# Shaping a nanobody against a MafI family immunity protein

The target is a MafI family immunity protein from Pseudomonadota, or possibly one domain of it. Its binding site is a glutamate-rich surface of helices and loops bordered by a short strand.

Target sequence: MRDPEKIIRAALEELSGCFDDDTEANVRELLSSGEPGVALEVLSSQLVEFDIAVSEKVKKQLVLGARTMEIEIEELQDLKVL

Starting nanobody (VHH): EVQLVESGGGLVQAGGSLRLSCAASGFTVSDTYTGWYRQAPGKQRVVVASILSNDSILYANSVKGRFTISRDNAKNTVYLQMNSLKPEDTAVYYCARLDFSSGGATFSWGQGTQVTVSS

The predicted pose of the binder on its target:
């Protein structure tokens, strides 16, 4: 629970190849720059915008990341589950 | 040249309100991430609220329900309406812009505006 960067990286590995644009690379750069909150916001926003469904495991990981960082991101509620 | 100019900070009693403004130039606020961060003395800078180009909004749980981020695209300005202020909201508030142009993510910061909430 304690490291939101690791939580988001694990979720991102499950999503490898899901994006046709630079989203994955941008999220990884934000994580490396110490901005996991923004990384999670960008990731979740793009998943909803591109209508990409995620596994229940991945959705739980993203929600855990937001809870660990004590932030709320509206799009997390709108994620489609496979 | 990218510039972000914060205004609207000041001294206010607990329970009061302030509205912060971030006037941007050199980029269009509706095309990028724009957000508010704050830094209390001796602490790390932390996100308070952000808004993406597609109107995705993030709030820190500590401000949810009290603060509202908004954007006026005609004025190229981002706002933070702060209600029900508490002493723990005391910090320097920074406006930030994130750009994903070639080469990855780049943050630009304003100079900051002091918010002091007295009990």
């Amino acid at each position: 629970m304690r490291d939101p960067e690791k939580i988001i990286r694990a979720a991102l590995e499950e999503l490898s190849g899901c994006f046709d644009d630079d989203t994955e690379a941008n999220v990884r750069e934000l994580l490396s720059s110490g901005e996991p909150g923004v990384a999670l916001e960008v990731l979740s926003s793009q998943l909803v915008e591109f209508d990409i469904a995620v596994s229940e495991k991945v959705k739980k990981q993203l929600v855990l990341g937001a809870r660990t960082m004590e932030i709320e991101i509206e799009e997390l509620q709108d994620l489609k589950v496979l | 040249e990218v510039q972000l100019v914060e205004s609207g900070g000041g001294l206010v009693q607990a329970g009061g309100s302030l509205r912060l403004s971030c006037a941007a130039s050199g980029f269009t606020v509706s095309d990028t991430y724009t957000g508010w961060y704050r830094q209390a003395p001796g602490k790390q800078r932390v996100v308070v609220a952000s808004i993406l180009s597609n109107d995705s909004i993030l709030y820190a749980n500590s401000v949810k329900g009290r603060f509202t981020i908004s954007r006026d695209n005609a004025k190229n300005t981002v706002y933070l309406q702060m209600n029900s202020l508490k002493p723990e909201d005391t910090a320097v508030y920074y406006c930030a812009r994130l750009d994903f142009s070639s080469g990855g993510a780049t943050f630009s910061w304003g100079q900051g505006t002091q918010v002091t909430v007295s009990s």

All structures and effects on binding described here come from computation, not measurement. Numbering is sequential along each chain rather than by an antibody scheme, and residues belong to the binder unless assigned to the target. Each mutant is made from, and compared with, the running best, initially the starting nanobody.

## The binding loops and the helical face

The first mutant changes Ser50 to Met in CDR2 and Ala105 to Arg in CDR3. Ser50 hydrogen-bonds to target Glu41, and Ala105 rests against target Glu29. The pair is likely detrimental to binding relative to the running best. No reliable pose emerges; methionine's inability to replace the serine hydroxyl may contribute.

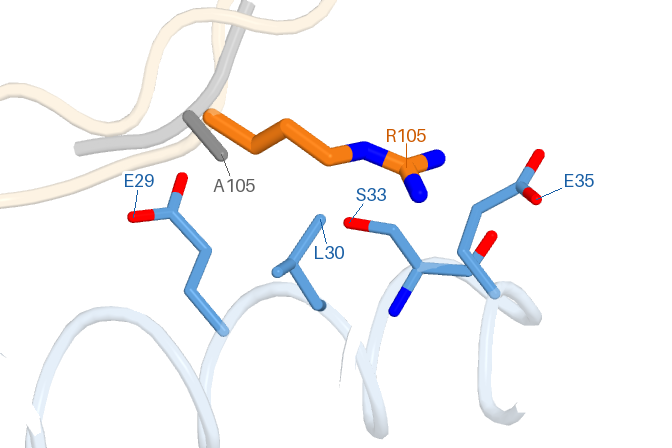
Ala105 to Arg overlaid on the earlier pose, with the old side chain gray, the new one orange, and target Glu29, Leu30, Ser33 and Glu35 blue. Dashes in these pictures mark polar contacts in a single prediction; the discussion ignores those that don't recur across predictions.

Next come Thr34 to Val, Asn54 to Arg and Phe100 to Leu. Thr34 has no stable contact, Asn54 hydrogen-bonds to target Ser45 and Glu49, and Phe100 lies against target Asn26 and Leu30. The complex is predicted to form about as readily. Arg54 makes a salt bridge with target Glu49, Leu100 keeps the ring's partners, and Ile57 gains a backbone bond to target Glu74, without evident net benefit.

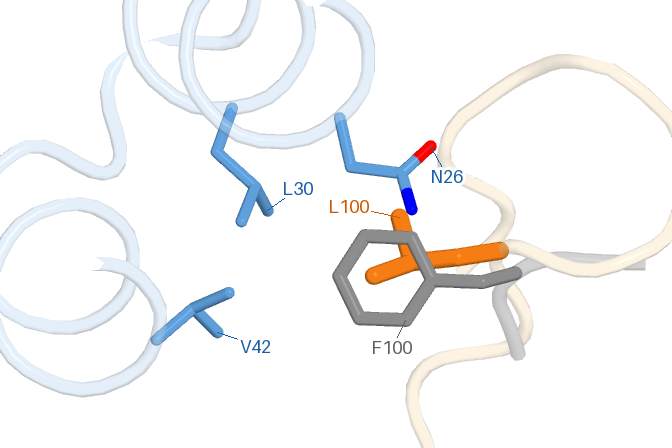
Phe100 to Leu, with target Asn26, Leu30 and Val42.

Gly103 to Leu and Ala105 to Val alter CDR3, where the glycine has no lasting partner and the alanine meets target Glu29. This mutant is probably as good a binder as the running best. Val105 also reaches target Leu30, while Leu103 stays free, suggesting room for modest hydrophobic bulk but little reward.

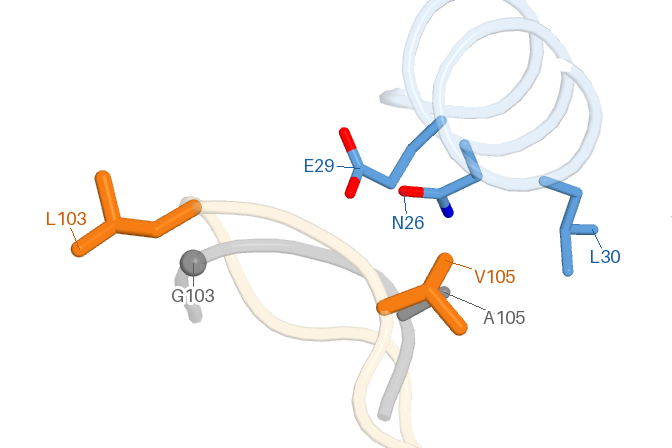
Ala105 to Val and Gly103 to Leu, with target Asn26, Glu29 and Leu30.

Ile57 to Trp accompanies Phe100 to Tyr. Ile57 only grazes target Glu41 and the stretch from Glu72 to Glu75, whereas Phe100 contacts target Asn26 and Leu30. The prediction is far worse than for the running best, with no dependable placement. Either the bulky indole or a hydroxyl near the target's leucine could be responsible.

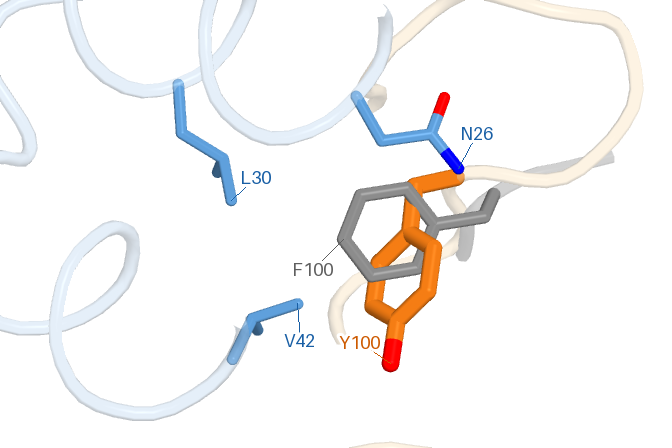
Phe100 to Tyr, with target Asn26, Leu30 and Val42.

Another mutant combines Tyr33 to Met, Ser56 to His and Gly104 to Tyr. On the target, the original residues respectively cover Val38, hydrogen-bond to Glu75 and brush Glu29. Together the changes are likely very detrimental to binding. The pose is uncertain, so a lost aromatic ring cannot be distinguished from crowding at the formerly small positions.

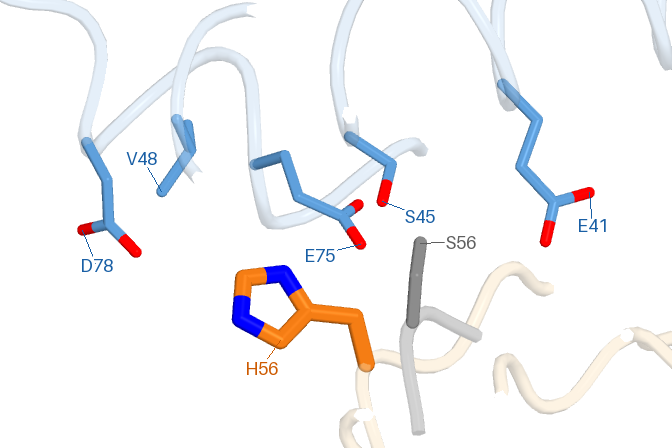
Ser56 to His, with target Glu41, Ser45, Val48, Glu75 and Asp78.

Tyr33 to Phe, Leu52 to Phe and Ala105 to Pro replace the residues touching target Val38, target Glu41 and Val42, and target Glu29, respectively. The complex is expected to form about as readily. Phe33 adds target Glu41, Phe52 shifts to target Ser45, and Pro105 adds target Asn26 and Leu30. These nonpolar replacements appear to be accommodated as a group.

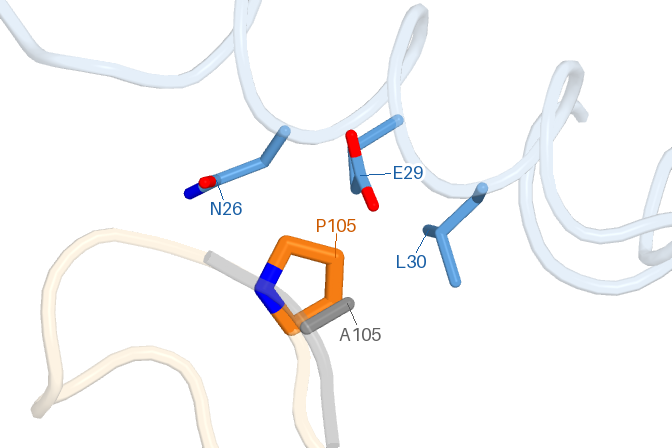
Ala105 to Pro, with target Asn26, Glu29 and Leu30.

## The strand edge and the hydrophobic patch

Tyr33 to Phe returns with Tyr59 to Ala. Tyr33 sits on target Val38, and Tyr59 pairs backbone to backbone with target Glu72. Versus the running best, this is probably the weaker binder, and its pose is unresolved. Because Phe33 is tolerated in the preceding mutant, suspicion falls on Ala59, which may support the strand pairing less well.

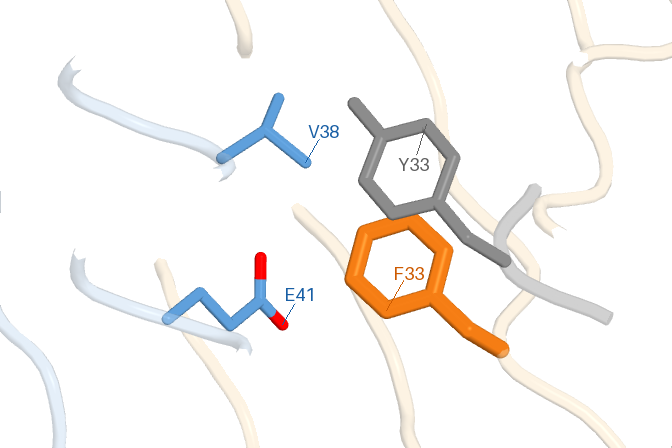
Tyr33 to Phe, with target Val38 and Glu41.

Ser50 to Ile joins Leu98 to Tyr and Phe107 to Asn. Ser50 bonds to target Glu41, Leu98 and Phe107 share target Leu30, and Phe107 also meets target Glu35. The computed result is far worse, and the binder cannot be placed reliably. Loss of the serine hydroxyl and disruption of the hydrophobic patch are both plausible causes.

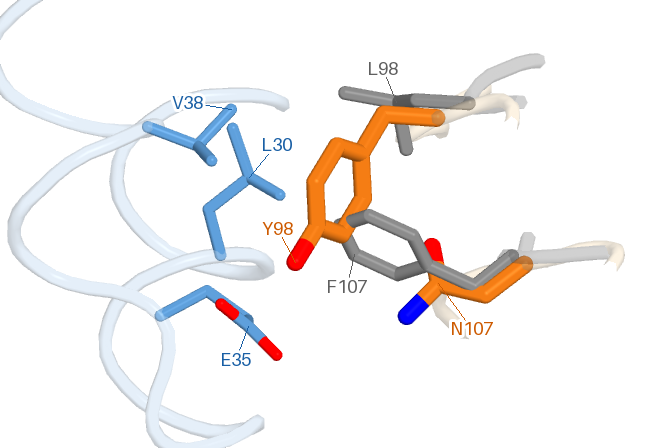
Leu98 to Tyr and Phe107 to Asn overlaid on the earlier pose, with target Leu30, Glu35 and Val38.

Thr34 to Val and Phe100 to Leu reappear, now with Ser101 to Gly. Of the original residues, only Phe100 has steady partners, target Asn26 and Leu30. The set is likely beneficial for binding, and all three changes are carried forward. Leu100 keeps those partners and Asn54 loses its bond to target Ser45, so contacts do not explain the gain. Glycine may let CDR3 adopt a more favorable shape.

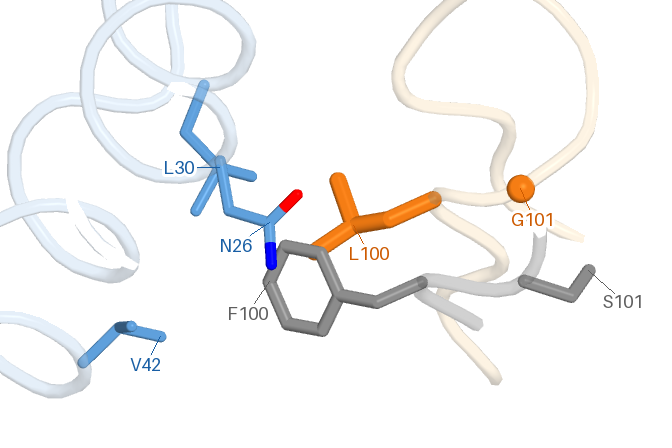
Phe100 to Leu and Ser101 to Gly, with target Asn26, Leu30 and Val42.

Ser56 to Gly and Leu100 to Val shorten residues that respectively bond to target Glu75 and lean on target Asn26 and Leu30. The complex is predicted to form far less readily. Val100 retains its partners, but Gly56 merely skims target Glu41 and Glu75. The missing hydrogen bond is a likely cause, although valine may also fill its space less well.

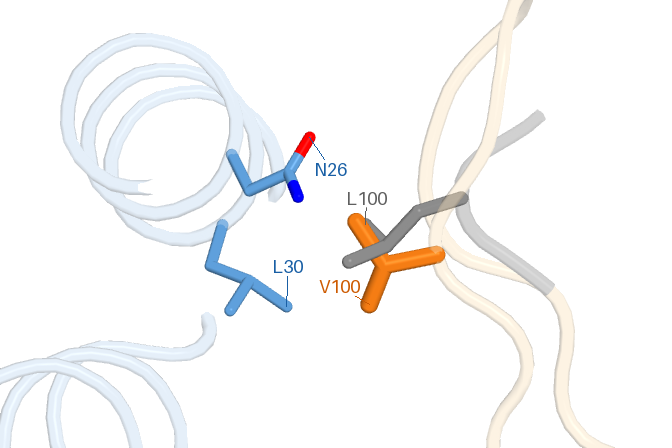
Leu100 to Val, with target Asn26 and Leu30.

## The acidic central helix

Tyr33 to Trp is paired with Asn54 to Arg. Tyr33 contacts target Val38, and Asn54 now hydrogen-bonds to target Gln46 and Glu49. This mutant is probably the stronger binder and becomes the running best. Trp33 keeps target Val38 and hydrogen-bonds to target Glu41, while Arg54 forms a salt bridge with target Glu49. Ile57 gains a backbone bond to target Glu74, though Leu100 leaves target Leu30. Both new side chains suit carboxylates; Arg54's earlier appearance in a neutral mutant hints, without proof, that the indole matters.

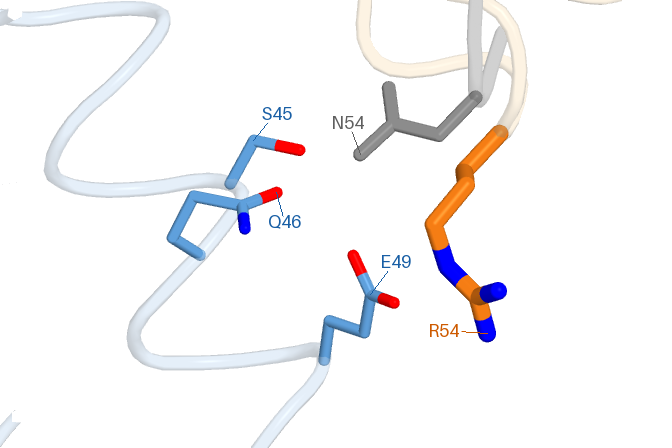
Asn54 to Arg, with target Ser45, Gln46 and Glu49.

Ser50 to Arg and Arg54 to Pro replace the polar partners of target Glu41 and Glu49. Against the running best, the prediction is far worse, with no trustworthy pose. Proline cannot keep the salt bridge, and arginine may be too large for position 50 despite its complementary charge.

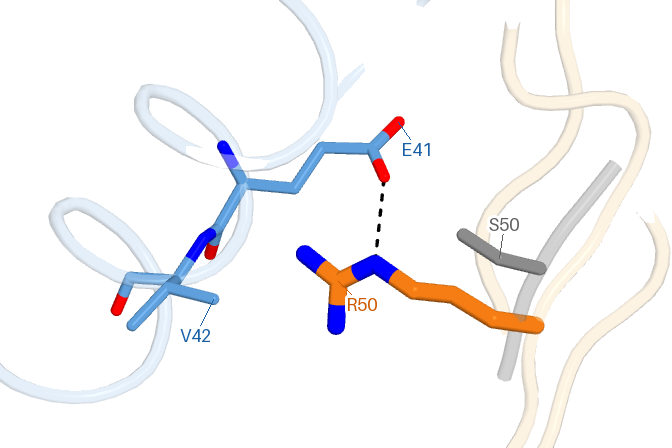
Ser50 to Arg, with target Glu41 and Val42.

Leu52 to Ser, Arg54 to His and Ala105 to Lys follow. Leu52 touches target Glu41, Arg54 pairs with target Glu49, and Ala105 lies against target Glu29 and Leu30, bonding to the former through its backbone. The combination is likely very harmful to binding. Its geometry is unresolved, but reduced packing and histidine's weaker charge could contribute.

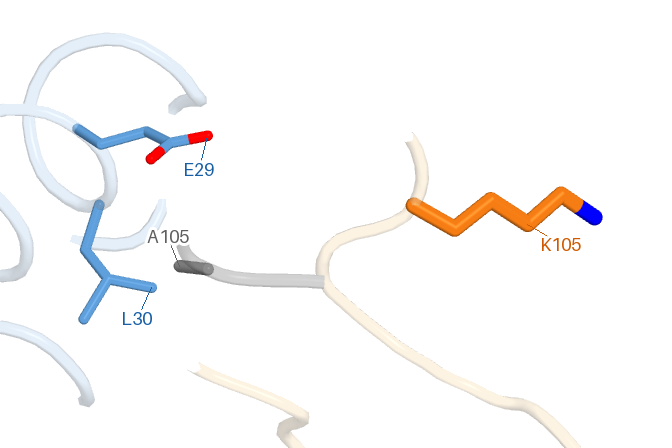
Ala105 to Lys overlaid on the earlier pose, with target Glu29 and Leu30.

## The flanks of the interface

Ser56 to Gln and Phe107 to Leu alter a hydrogen-bond partner of target Glu75 and a ring covering target Leu30 and Glu35. The complex is expected to form far less readily, and no clear pose emerges. Glutamine may be too long for the serine's niche, or leucine too small to replace the ring.

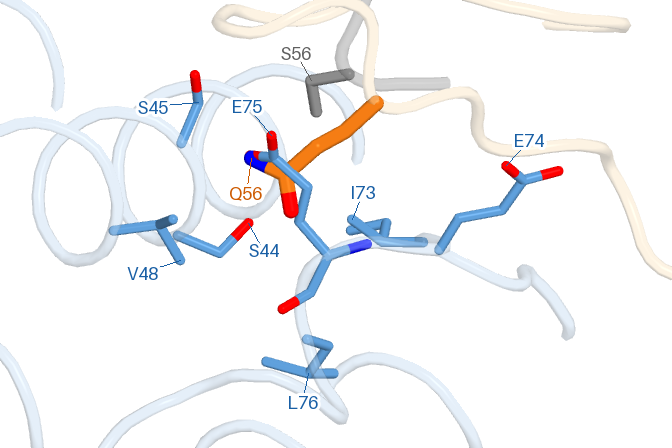
Ser56 to Gln overlaid on the earlier pose, with target residues including Ser45, Val48 and Glu75.

Arg54 to Phe comes with Tyr59 to Glu. Arg54 bridges to target Glu49, and the Tyr59 backbone bonds to target Glu72. This is probably a weaker binder than the running best. Glu59 preserves the backbone bond, but Phe54 finds no stable partner and Lys64 loses a salt bridge to target Glu74. A more negative binder plausibly suits this acidic surface less well.

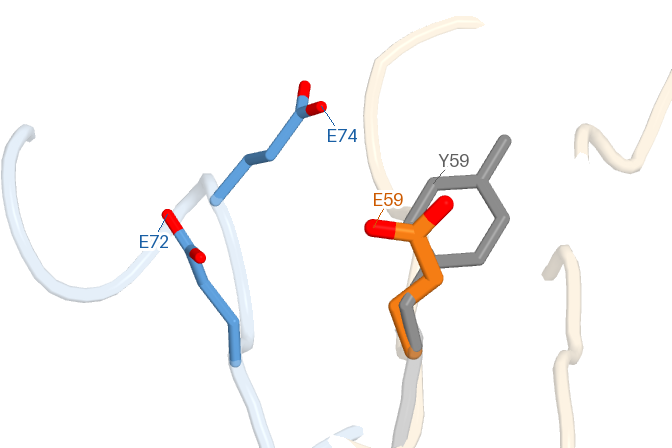
Tyr59 to Glu, with target Glu72 and Glu74.

Leu52 to Met, Arg54 to Lys and Ala105 to Gly affect contacts with target Glu41, target Glu49, and target Glu29 and Leu30, respectively. The computed outcome is far worse. Without a reliable pose, the cause is unclear; lysine's shorter reach or the loss of alanine's methyl group may matter.

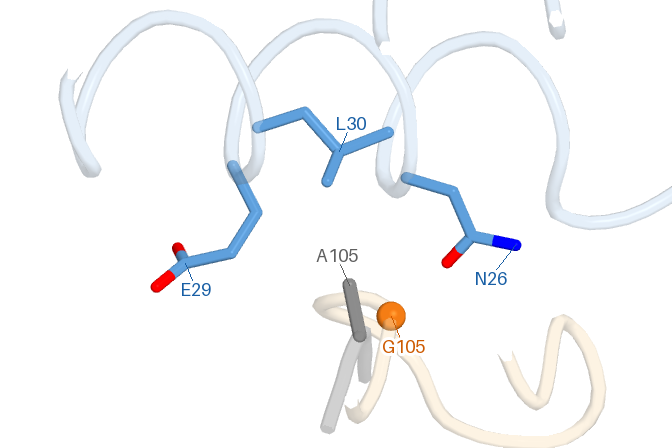
Ala105 to Gly, with target Asn26, Glu29 and Leu30.

Leu52 to Phe is next combined with Ile57 to Thr. Leu52 meets target Glu41, while Ile57 rests on target Glu74 and pairs with its backbone. The changes are likely strongly beneficial for binding, and both are carried forward. Phe52 covers target Val42 and Ser45, and Thr57 extends the hydrogen bonding to target Glu74. Arg54 gains hydrogen bonds to target Ser45 and a salt bridge to target Glu75, although Lys64 loses its bridge to target Glu74. Since Phe52 also occurs in a neutral mutant, the gain may depend on threonine's hydroxyl or on CDR2 settling as a whole.

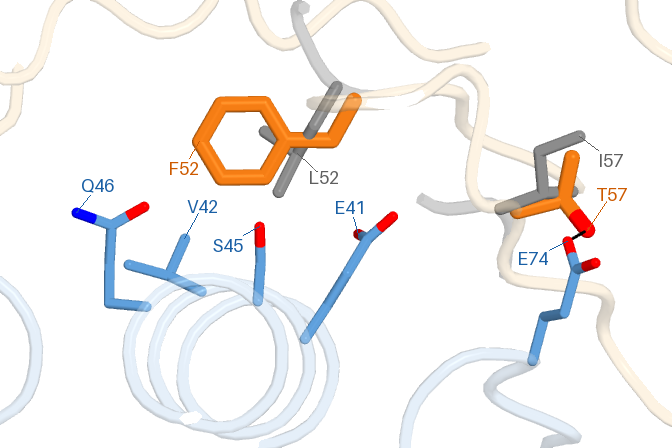
Ile57 to Thr and Leu52 to Phe, with target Glu41, Val42, Ser45, Gln46 and Glu74.

Phe52 to Asp, Ser53 to Lys and Leu100 to Trp are made together. On the target, Phe52 covers Val42 and Ser45, Ser53 grazes Ser45 and Glu75, and Leu100 meets Asn26 and Val42. The complex is predicted to form far less readily. Trp100 keeps its packing partners and Lys53 hardly reaches target Glu49, to which Arg54 loses its salt bridge. Asp52 bonds to target Ser45 but lies near target Glu41, suggesting charge repulsion.

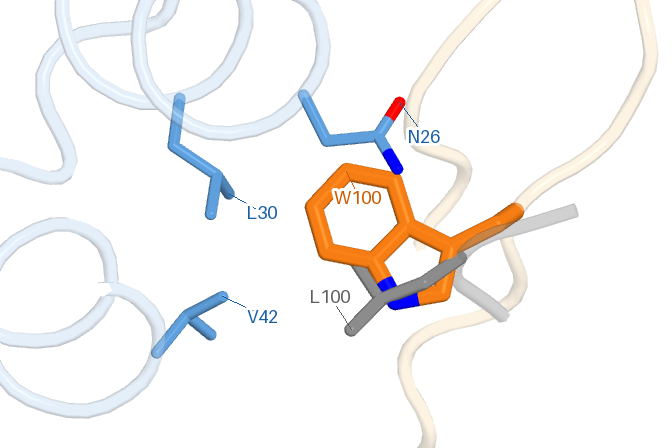
Leu100 to Trp, with target Asn26, Leu30 and Val42.

Ser56 to Arg and Leu98 to Met replace a residue bonded to the backbone of target Glu75 and one touching target Leu30. Versus the running best, this is probably a much weaker binder, with no settled pose. As with the other Ser56 replacements, losing a compact hydroxyl could be the cause, though no mutant isolates it.

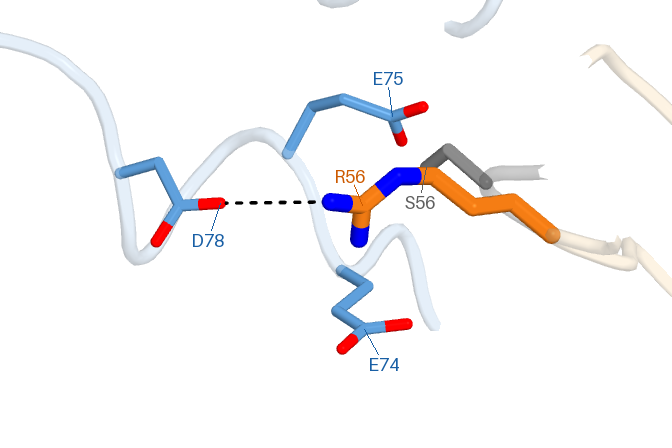
Ser56 to Arg, with target Glu74, Glu75 and Asp78.

## The interface as a whole

The best design overall carries Tyr33 to Trp, Thr34 to Val, Leu52 to Phe, Asn54 to Arg, Ile57 to Thr, Phe100 to Leu and Ser101 to Gly. It is predicted to bind far better than the starting nanobody, and its interface is modelled with confidence.

Final sequence: EVQLVESGGGLVQAGGSLRLSCAASGFTVSDTWVGWYRQAPGKQRVVVASIFSRDSTLYANSVKGRFTISRDNAKNTVYLQMNSLKPEDTAVYYCARLDLGSGGATFSWGQGTQVTVSS

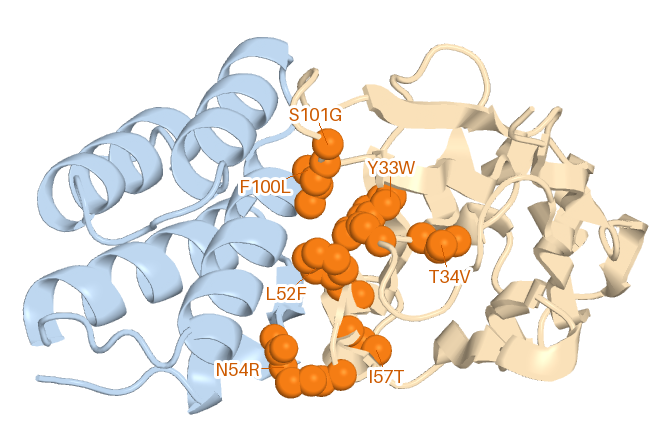
The final complex, with the target pale blue, the binder pale orange and side chains differing from the start as orange spheres.

The predictions favor a binder that meets the target's glutamates with well-placed hydrogen-bond donors: Trp33 and a small Ser50 for target Glu41, Arg54 for target Glu49 and Glu75, and compact Ser56 and Thr57 for target Glu75 and Glu74. Backbone pairing at positions 57, 59 and 61 follows the target's strand, supported by Leu58 and Lys64, while Tyr37 engages target Glu35. Hydrophobic side chains complete the interface, with Phe52 and Leu100 on target Val42, and Leu98, Phe107 and a compact nonpolar residue at 105 on target Leu30.

The predictions disfavor replacing Ser50, Ser56, Tyr59 or Phe107, giving up Arg54, and introducing acids at 52 or 59. Positive charge alone appears insufficient, since mutants with long basic residues at 50, 53, 56 or 105 all fare worse. Because every mutant combines changes, these preferences for individual positions remain inferences.